Mutating a minibinder against bacterial ribonuclease H

The target was bacterial ribonuclease H: MSQPAGADEPDQKRVELFTDGACSGNPGPGGWGVVLRYGDHERELHGGERATTNNKMELTAVIEGLAALTRPMPHVRVFSDSTYVLKGISEWMKGWKRNGWKTSAKQPVKNAELWQRLDAEVQRHGEVEWNWVKGHSGHPENERADKLACKGRDESRS

The starting binder was: MPLSPESERLLRRFEAALRAENAPDAIDAFFDLLDRDPGAAPRVAEALARYGDRFLREHGTVFEQAIDDLDDSRVAAQVKRFVRELRARQ

Modelled complex:
Amino acid sequence: MSQPAGADEPDQKRVELFTDGACSGNPGPGGWGVVLRYGDHERELHGGERATTNNKMELTAVIEGLAALTRPMPHVRVFSDSTYVLKGISEWMKGWKRNGWKTSAKQPVKNAELWQRLDAEVQRHGEVEWNWVKGHSGHPENERADKLACKGRDESRS
Amino acid sequence: MPLSPESERLLRRFEAALRAENAPDAIDAFFDLLDRDPGAAPRVAEALARYGDRFLREHGTVFEQAIDDLDDSRVAAQVKRFVRELRARQ
């Protein structure tokens, strides 16, 4: 029993994912980082790609963070400083999904495969809450995710 | 310099999406055009200057980041520089 609570208080445990991407160049070495928190437990994840972009790494960080949750969770809070990710989720994906991930010119939307992976991961969970954080503004967990992303980027150089 | 008929159709779609304030369609047309025809970059810049004011006010930050996903990194740098200049005048 890791959480003392009164008999009538609701248990509000939720998963928190702090994510960030980093990339040197376009294309260039990039990395992604995640700090996963659930109650008193934390886990750090990172990875990288030799030739990628910042947006791809921001998407990948969120995808890999959600994918690390091997079982469906009732509530996941995702923190990202990527306006691209957050606008895609809130404004663009409904249209893309409705149109089969094709543009009006019948070509795949840009980064369609990553967006499809993100959608699949989101659908595995009950509620995914999206929280925008301003980059480099002193949020300790997002600074940790940034360092992990930079580590993944630096490890992917050759 | 004149664009091919296909590139002209894609440019017109980009312009229409800007005028309709349809950001997803504008971004899609941007990639459809410039990944196929990097030489269209000056015409895209003209379209943004003429029709893109509201698009850049509401979506400029995310659009600048998305420009890096273009297949041609020289065109990406060219377009990003122009977009930053337009936004600085807002």
């Amino acid at each position: 029993m890791s959480q003392p609570a009164g008999a009538d208080e609701p248990d509000q445990k939720r998963v928190e994912l702090f994510t960030d991407g980093a990339c040197s160049g376009n294309p260039g070495p990039g990395g992604w980082g995640v700090v996963l928190r659930y109650g008193d437990h934390e886990r750090e994840l990172h990875g990288g790609e030799r030739a990628t972009t910042n947006n791809k790494m921001e998407l990948t960080a969120v995808i890999e963070g959600l994918a690390a949750l091997t079982r469906p969770m009732p509530h996941v809070r995702v923190f990202s400083d990527s306006t691209y990710v957050l606008k895609g989720i809130s404004e663009w994906m409904k249209g893309w999904k409705r149109n089969g991930w094709k543009t009006s010119a019948k070509q795949p939307v840009k980064n369609a495969e990553l967006w499809q992976r993100l959608d699949a991961e989101v659908q595995r969970h009950g509620e995914v809450e999206w929280n925008w954080v301003k980059g480099h503004s002193g949020h300790p967990e997002n600074e940790r995710a940034d360092k992990l992303a930079c580590k993944g980027r630096d490890e992917s150089r050759s | 310099m004149p664009l091919s008929p296909e590139s002209e159709r894609l440019l017109r779609r980009f312009e229409a999406a800007l005028r309709a304030e349809n950001a997803p369609d504008a971004i899609d047309a941007f990639f459809d055009l410039l990944d196929r025809d990097p030489g269209a970059a000056p015409r895209v810049a003209e379209a943004l200057a003429r029709y893109g004011d509201r698009f850049l006010r509401e979506h400029g930050t995310v659009f600048e980041q998305a420009i890096d996903d273009l297949d041609d990194s020289r065109v990406a740098a060219q377009v990003k520089r122009f977009v930053r200049e337009l936004r600085a005048r807002q």

The structures, and the effect of each mutation, were inferred from computer predictions rather than measured.

Step 1 tried D28T + R36H + E58M + I67V on the starting binder, and computed binding went down. Binder D28 and R36 had rested against target T103 and Q107, while the other two positions only grazed the target. The variant could not be placed reliably, so the cause was unclear. The starting binder remained the working design.

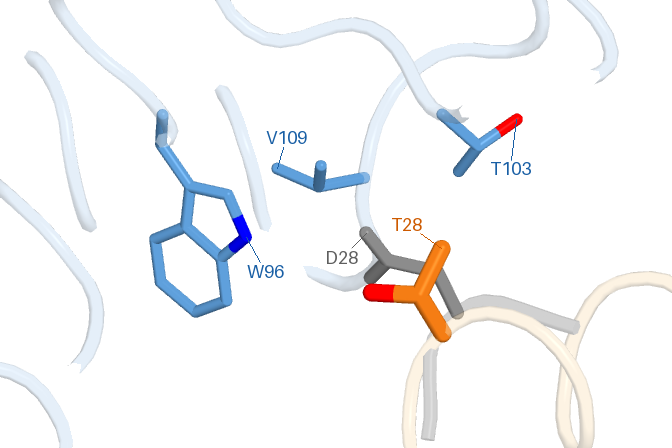
D28T near target W96, T103 and V109, with the old side chain gray, the new one orange and target residues blue. Here and below, any dashes link polar atoms that lie close in one sampled model; some don't hold up in repeat predictions, and the text doesn't count them.

Step 2, P24A + Q78E, was predicted to bind far better and became the working design. In the binder's second helix, alanine lay against target W92 as proline had, while position 78 made no lasting contact either way. Elsewhere, binder R13 gained contact with target A105, binder D69 packed against target N55, and binder Q65 hydrogen bonded to the backbone of target Y84. Removing the rigid proline may have let the binder settle in, but neither mutation was tested alone.

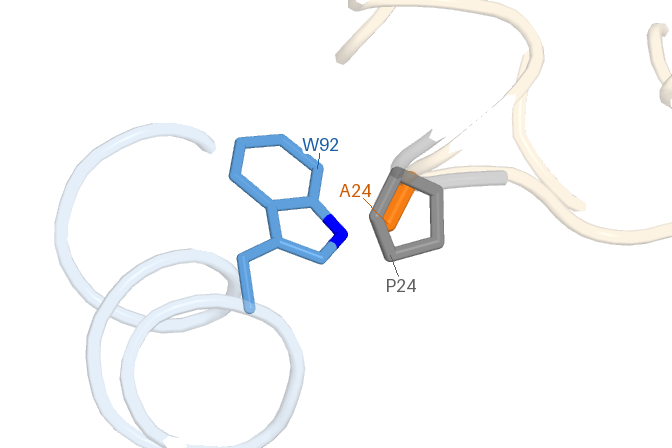
P24A beside target W92.

With Q65D + D71F in step 3, computed binding fell sharply, and both were discarded. Binder Q65 had hydrogen bonded to target N55 and Y84, and D71, in a binder loop, had formed a salt bridge with target K110. No dependable pose emerged, but aspartate has less reach than glutamine, and phenylalanine cannot pair with lysine's charge.

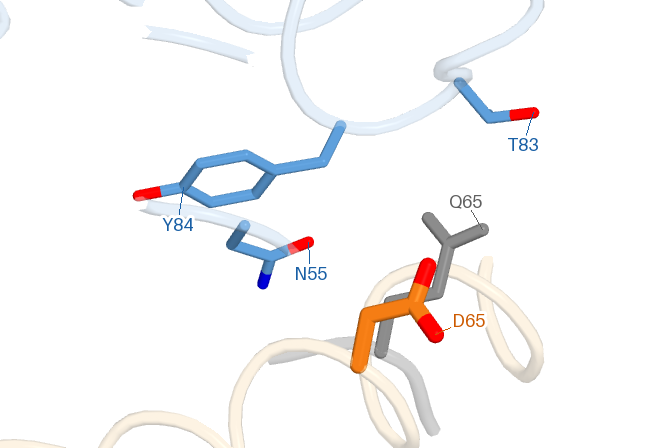
Q65D laid onto the earlier design's pose, near target N55, T83 and Y84.

Step 4 combined A24L + F31Y + D32N + L70T, was predicted to bind far worse, and was dropped. Binder A24 had touched target W92, F31 had lain against target K110, and D32 had hydrogen bonded to target T103. Binder L70 was peripheral. An added hydroxyl at 31 or the lost charge at 32 could have hurt, but the pose was too uncertain to single out any mutation.

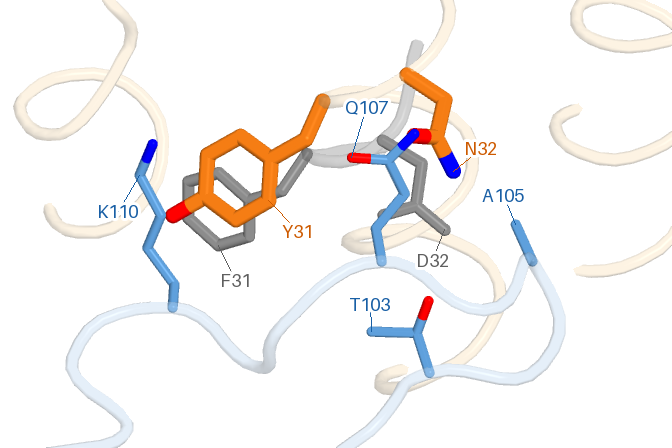
D32N and F31Y with target T103, A105, Q107 and K110.

In step 5, Q65E + A66I + D69S + S73D sent computed binding far down, leaving the working design unchanged. Binder A66 and S73 had only brushed the target, but D69, in the third helix, had hydrogen bonded to target T53, N55, N111 and the backbone of K110. Serine is probably too short to keep that network, although no reliable structure showed this.

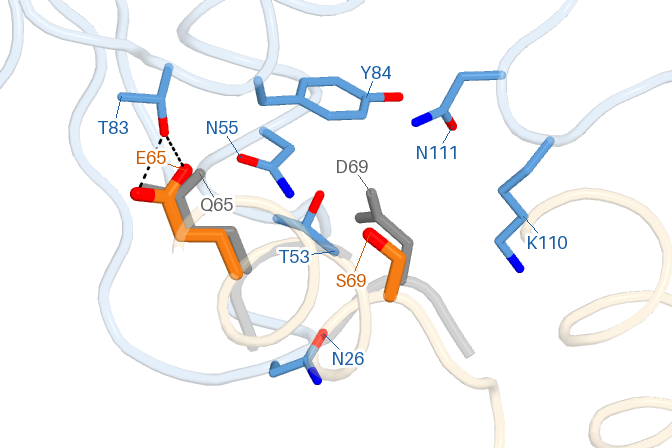
D69S and Q65E among target N26, T53, N55, T83, Y84, K110 and N111.

Step 6, Q65R alone, was predicted to bind worse and was not kept. Arginine retained the backbone hydrogen bond with target N55 but lost glutamine's bond to the backbone of target Y84. Binder A66 came to rest against Y84, which apparently did not compensate.

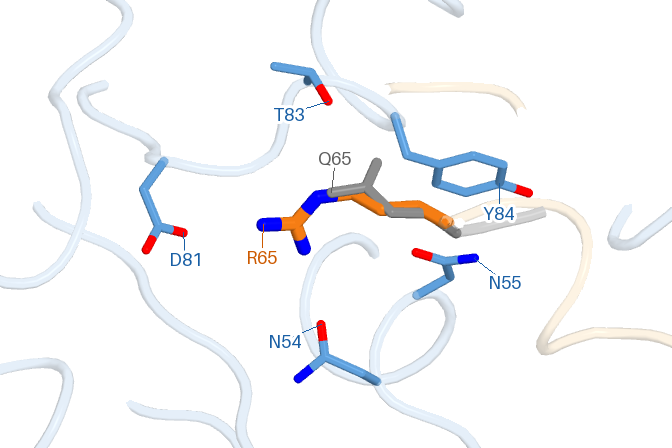
Q65R near target N54, N55, D81, T83 and Y84.

For D28G + F31Y + A66G + D69F in step 7, computed binding dropped steeply, and the set was rejected. Binder D28 had hydrogen bonded to target W96, F31 had packed against target K110, and D69 had supplied its polar network. Phenylalanine cannot make those side-chain hydrogen bonds, and glycines tend to loosen helices. With no trustworthy pose, either explanation was possible.

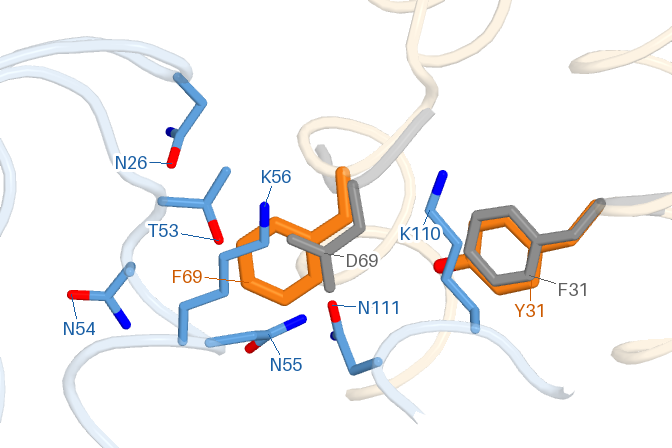
D69F and F31Y laid onto the earlier design's pose, near target N26, T53, N54, N55, K56, K110 and N111.

Step 8, A24E + D32N, was predicted to bind far worse and was set aside. It put a charge where binder A24 had met the ring of target W92, and removed one where binder D32 had met target T103 and Q107. Its placement was uncertain. D32N had also featured in step 4, which made it suspect without isolating it.

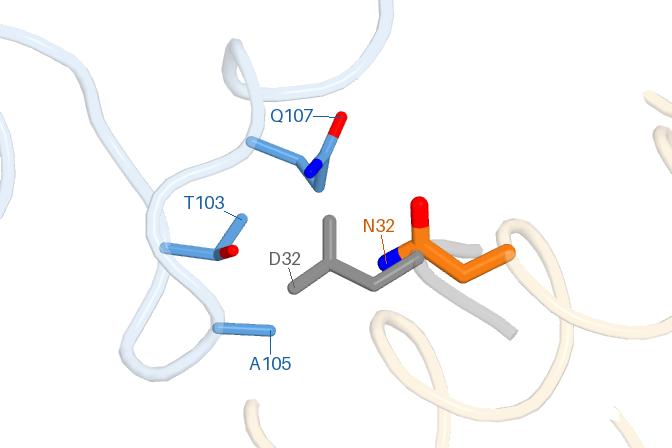
D32N near target T103, A105 and Q107.

Computed binding went up with R74A in step 9, and it joined the working design. Neither arginine nor alanine at this position in the fourth helix kept contact with the target, so the contacts did not explain the gain.

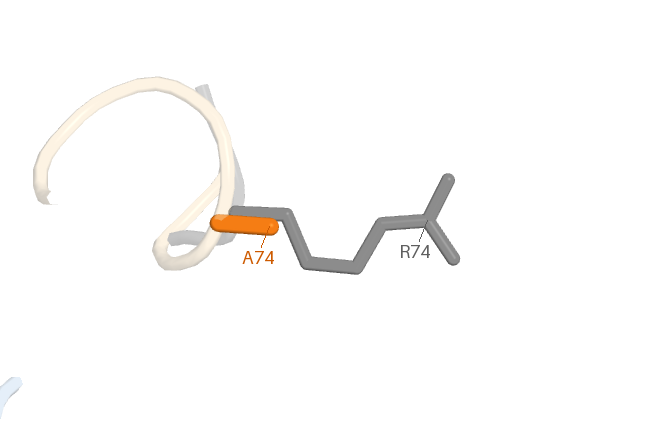
R74A, with no target residue close enough to be drawn.

Step 10 made R13L + A23F + D68H + S73T, which was predicted to bind far worse and went no further. Binder R13, in the first helix, had hydrogen bonded to the backbone of target S104, something leucine's side chain cannot do. Binder D68 had touched target N26, and A23 had sat just off target W92, perhaps leaving little room for a ring. Without a credible pose, these remained guesses.

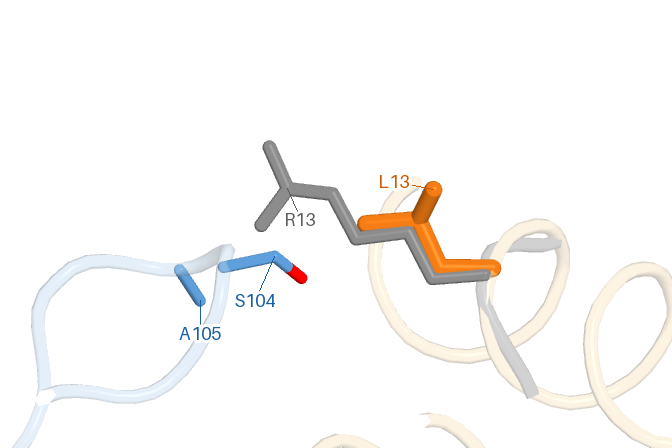
R13L laid onto the earlier design's pose, beside target S104 and A105.

Step 11, A24L + Q65R + A66F + S73P, was predicted to bind better and became the working design. Binder L24 reached beyond target W92 to G95 and W96. Where alanine had hardly touched the target, binder F66 packed against target Y84, W92 and W96, an aromatic patch that suits large nonpolar side chains. Binder R65 hydrogen bonded to target N55, lay against Y84 and formed a salt bridge with target E58. Binder P73 stayed peripheral. Elsewhere, binder A23 gained a backbone hydrogen bond with target W92, while binder D69 lost its bond to target T53.

Q65R had lowered computed binding alone, and A24L had been part of an unfavorable set, so context seemed to matter. F66 may have helped seat the arginine, but no variant separated their contributions.

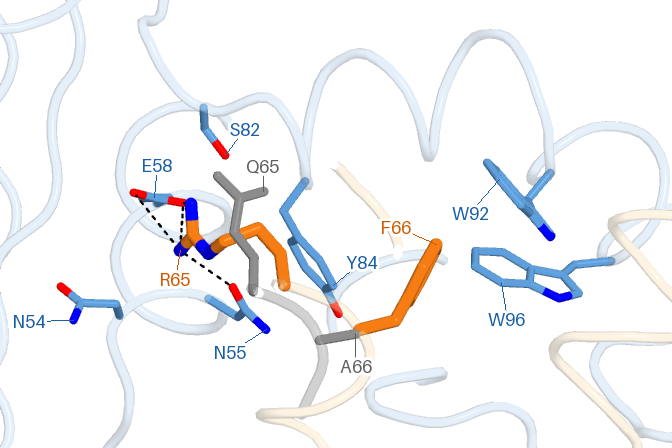
Q65R and A66F with target N54, N55, E58, S82, Y84, W92 and W96.

F31L + H59Y, in step 12, lowered computed binding and was discarded. Binder L31 still packed against target K110, and binder Y59 against target W92, as their predecessors had. The fit may have been poorer, but the unchanged partners offered no explanation.

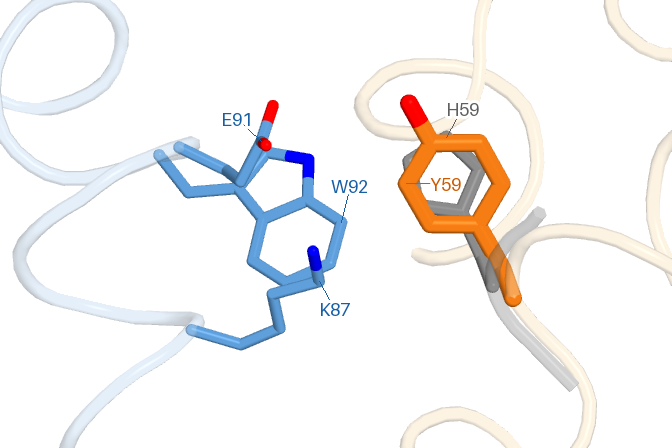
H59Y near target K87, E91 and W92.

Step 13, R13H + L24R + D69S + D71N, was predicted to bind far worse and was not adopted. The replaced binder residues had all held the target: R13 at S104, L24 at the tryptophans, D69 at N55, Y84, K110 and N111, and D71 at K110. The pose became unreliable, plausibly because a charge now faced the aromatic patch and the acids beside target K110 were gone.

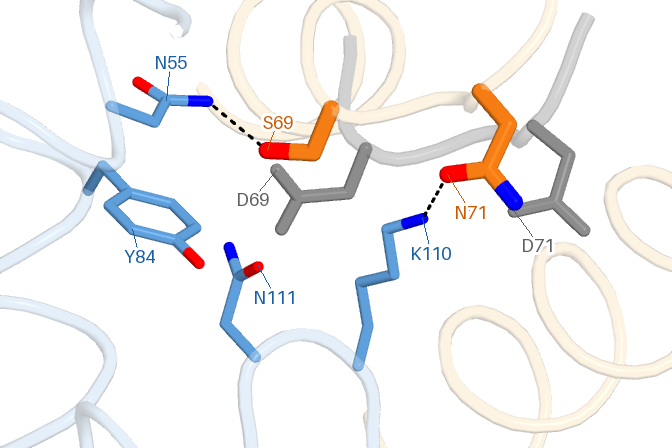
D69S and D71N with target N55, Y84, K110 and N111.

In step 14, R65N alone brought computed binding far down, so arginine stayed. Asparagine kept the backbone hydrogen bond with target N55 and the packing against Y84, and added a bond to target T83. However, the other bond to N55 and the salt bridge with target E58 disappeared, as did binder A23's bond to target W92. In this background, arginine's reach and charge appeared to matter.

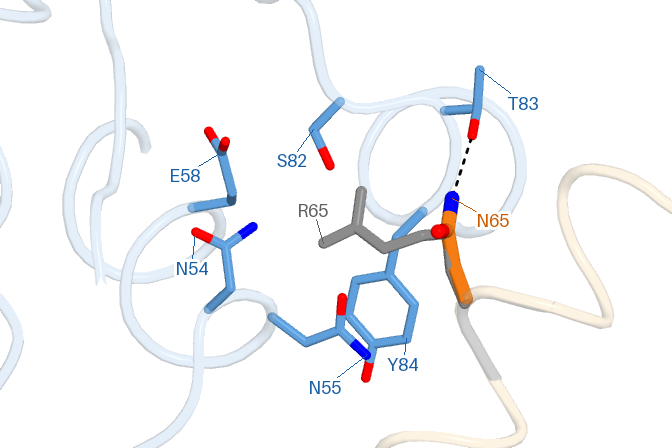
R65N near target N54, N55, E58, S82, T83 and Y84.

Step 15, A23W + D28H + H59Y + T61Y, was predicted to bind far worse and was rejected. Binder H28 kept the hydrogen bond to target W96 and added contact with V109, and binder Y61 packed against target T83. But binder W23 lost alanine's hold on target W92, binder Y59 moved from W92 to target E91, and binder V62 also left W92. The new contacts apparently did not make up for loosening the grip on that tryptophan.

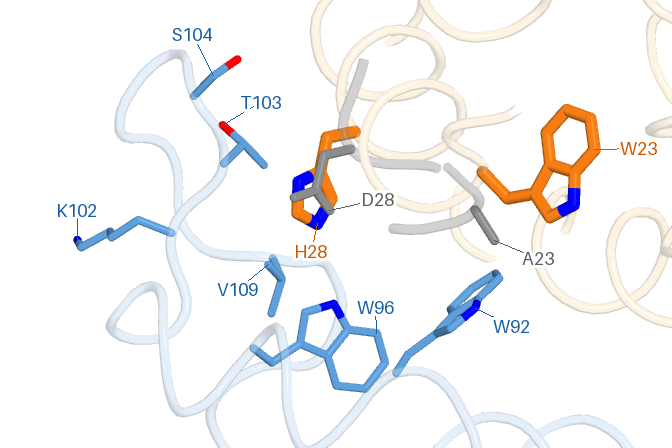
D28H and A23W with target W92, W96, K102, T103, S104 and V109.

The best design overall came from step 11. It carried P24L + Q65R + A66F + S73P + R74A + Q78E and was predicted to bind far better than the start, with a confidently modelled interface.

Its sequence was: MPLSPESERLLRRFEAALRAENALDAIDAFFDLLDRDPGAAPRVAEALARYGDRFLREHGTVFERFIDDLDDPAVAAEVKRFVRELRARQ

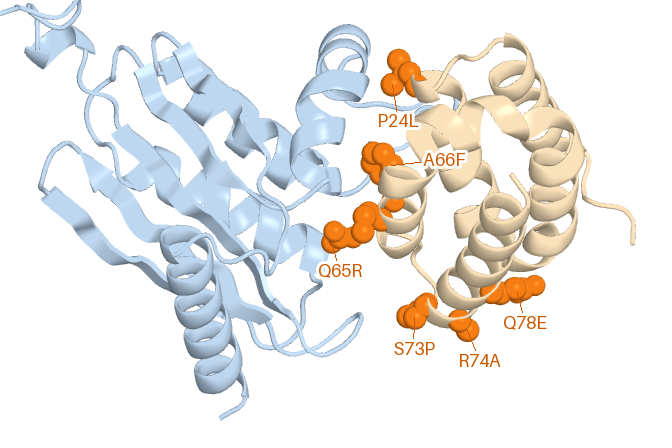
The final complex, with the target pale blue, the binder pale orange and side chains that differ from the start as orange spheres.

The predictions favored a binder that covered target Y84, W92 and W96 with nonpolar side chains: L24, I27, V62 and F66, with a small A23 and H59 alongside. Around that patch, they favored binder D69 for hydrogen bonds to target N55, Y84 and N111, and acidic D35 and D71 with aromatic F31 around target K110. Binder R13, D28 and D32 provided polar contacts at target W96 and the T103 to A105 loop. A long, positive R65 reaching target E58 was favored only once the other step 11 mutations were present.

The predictions argued against charge at binder position 24, bulk at 23, a short side chain at 65, and replacing the aspartates at 32, 69 or 71. Apart from R65N, those warnings came from combined mutations, so they were less certain for any single position.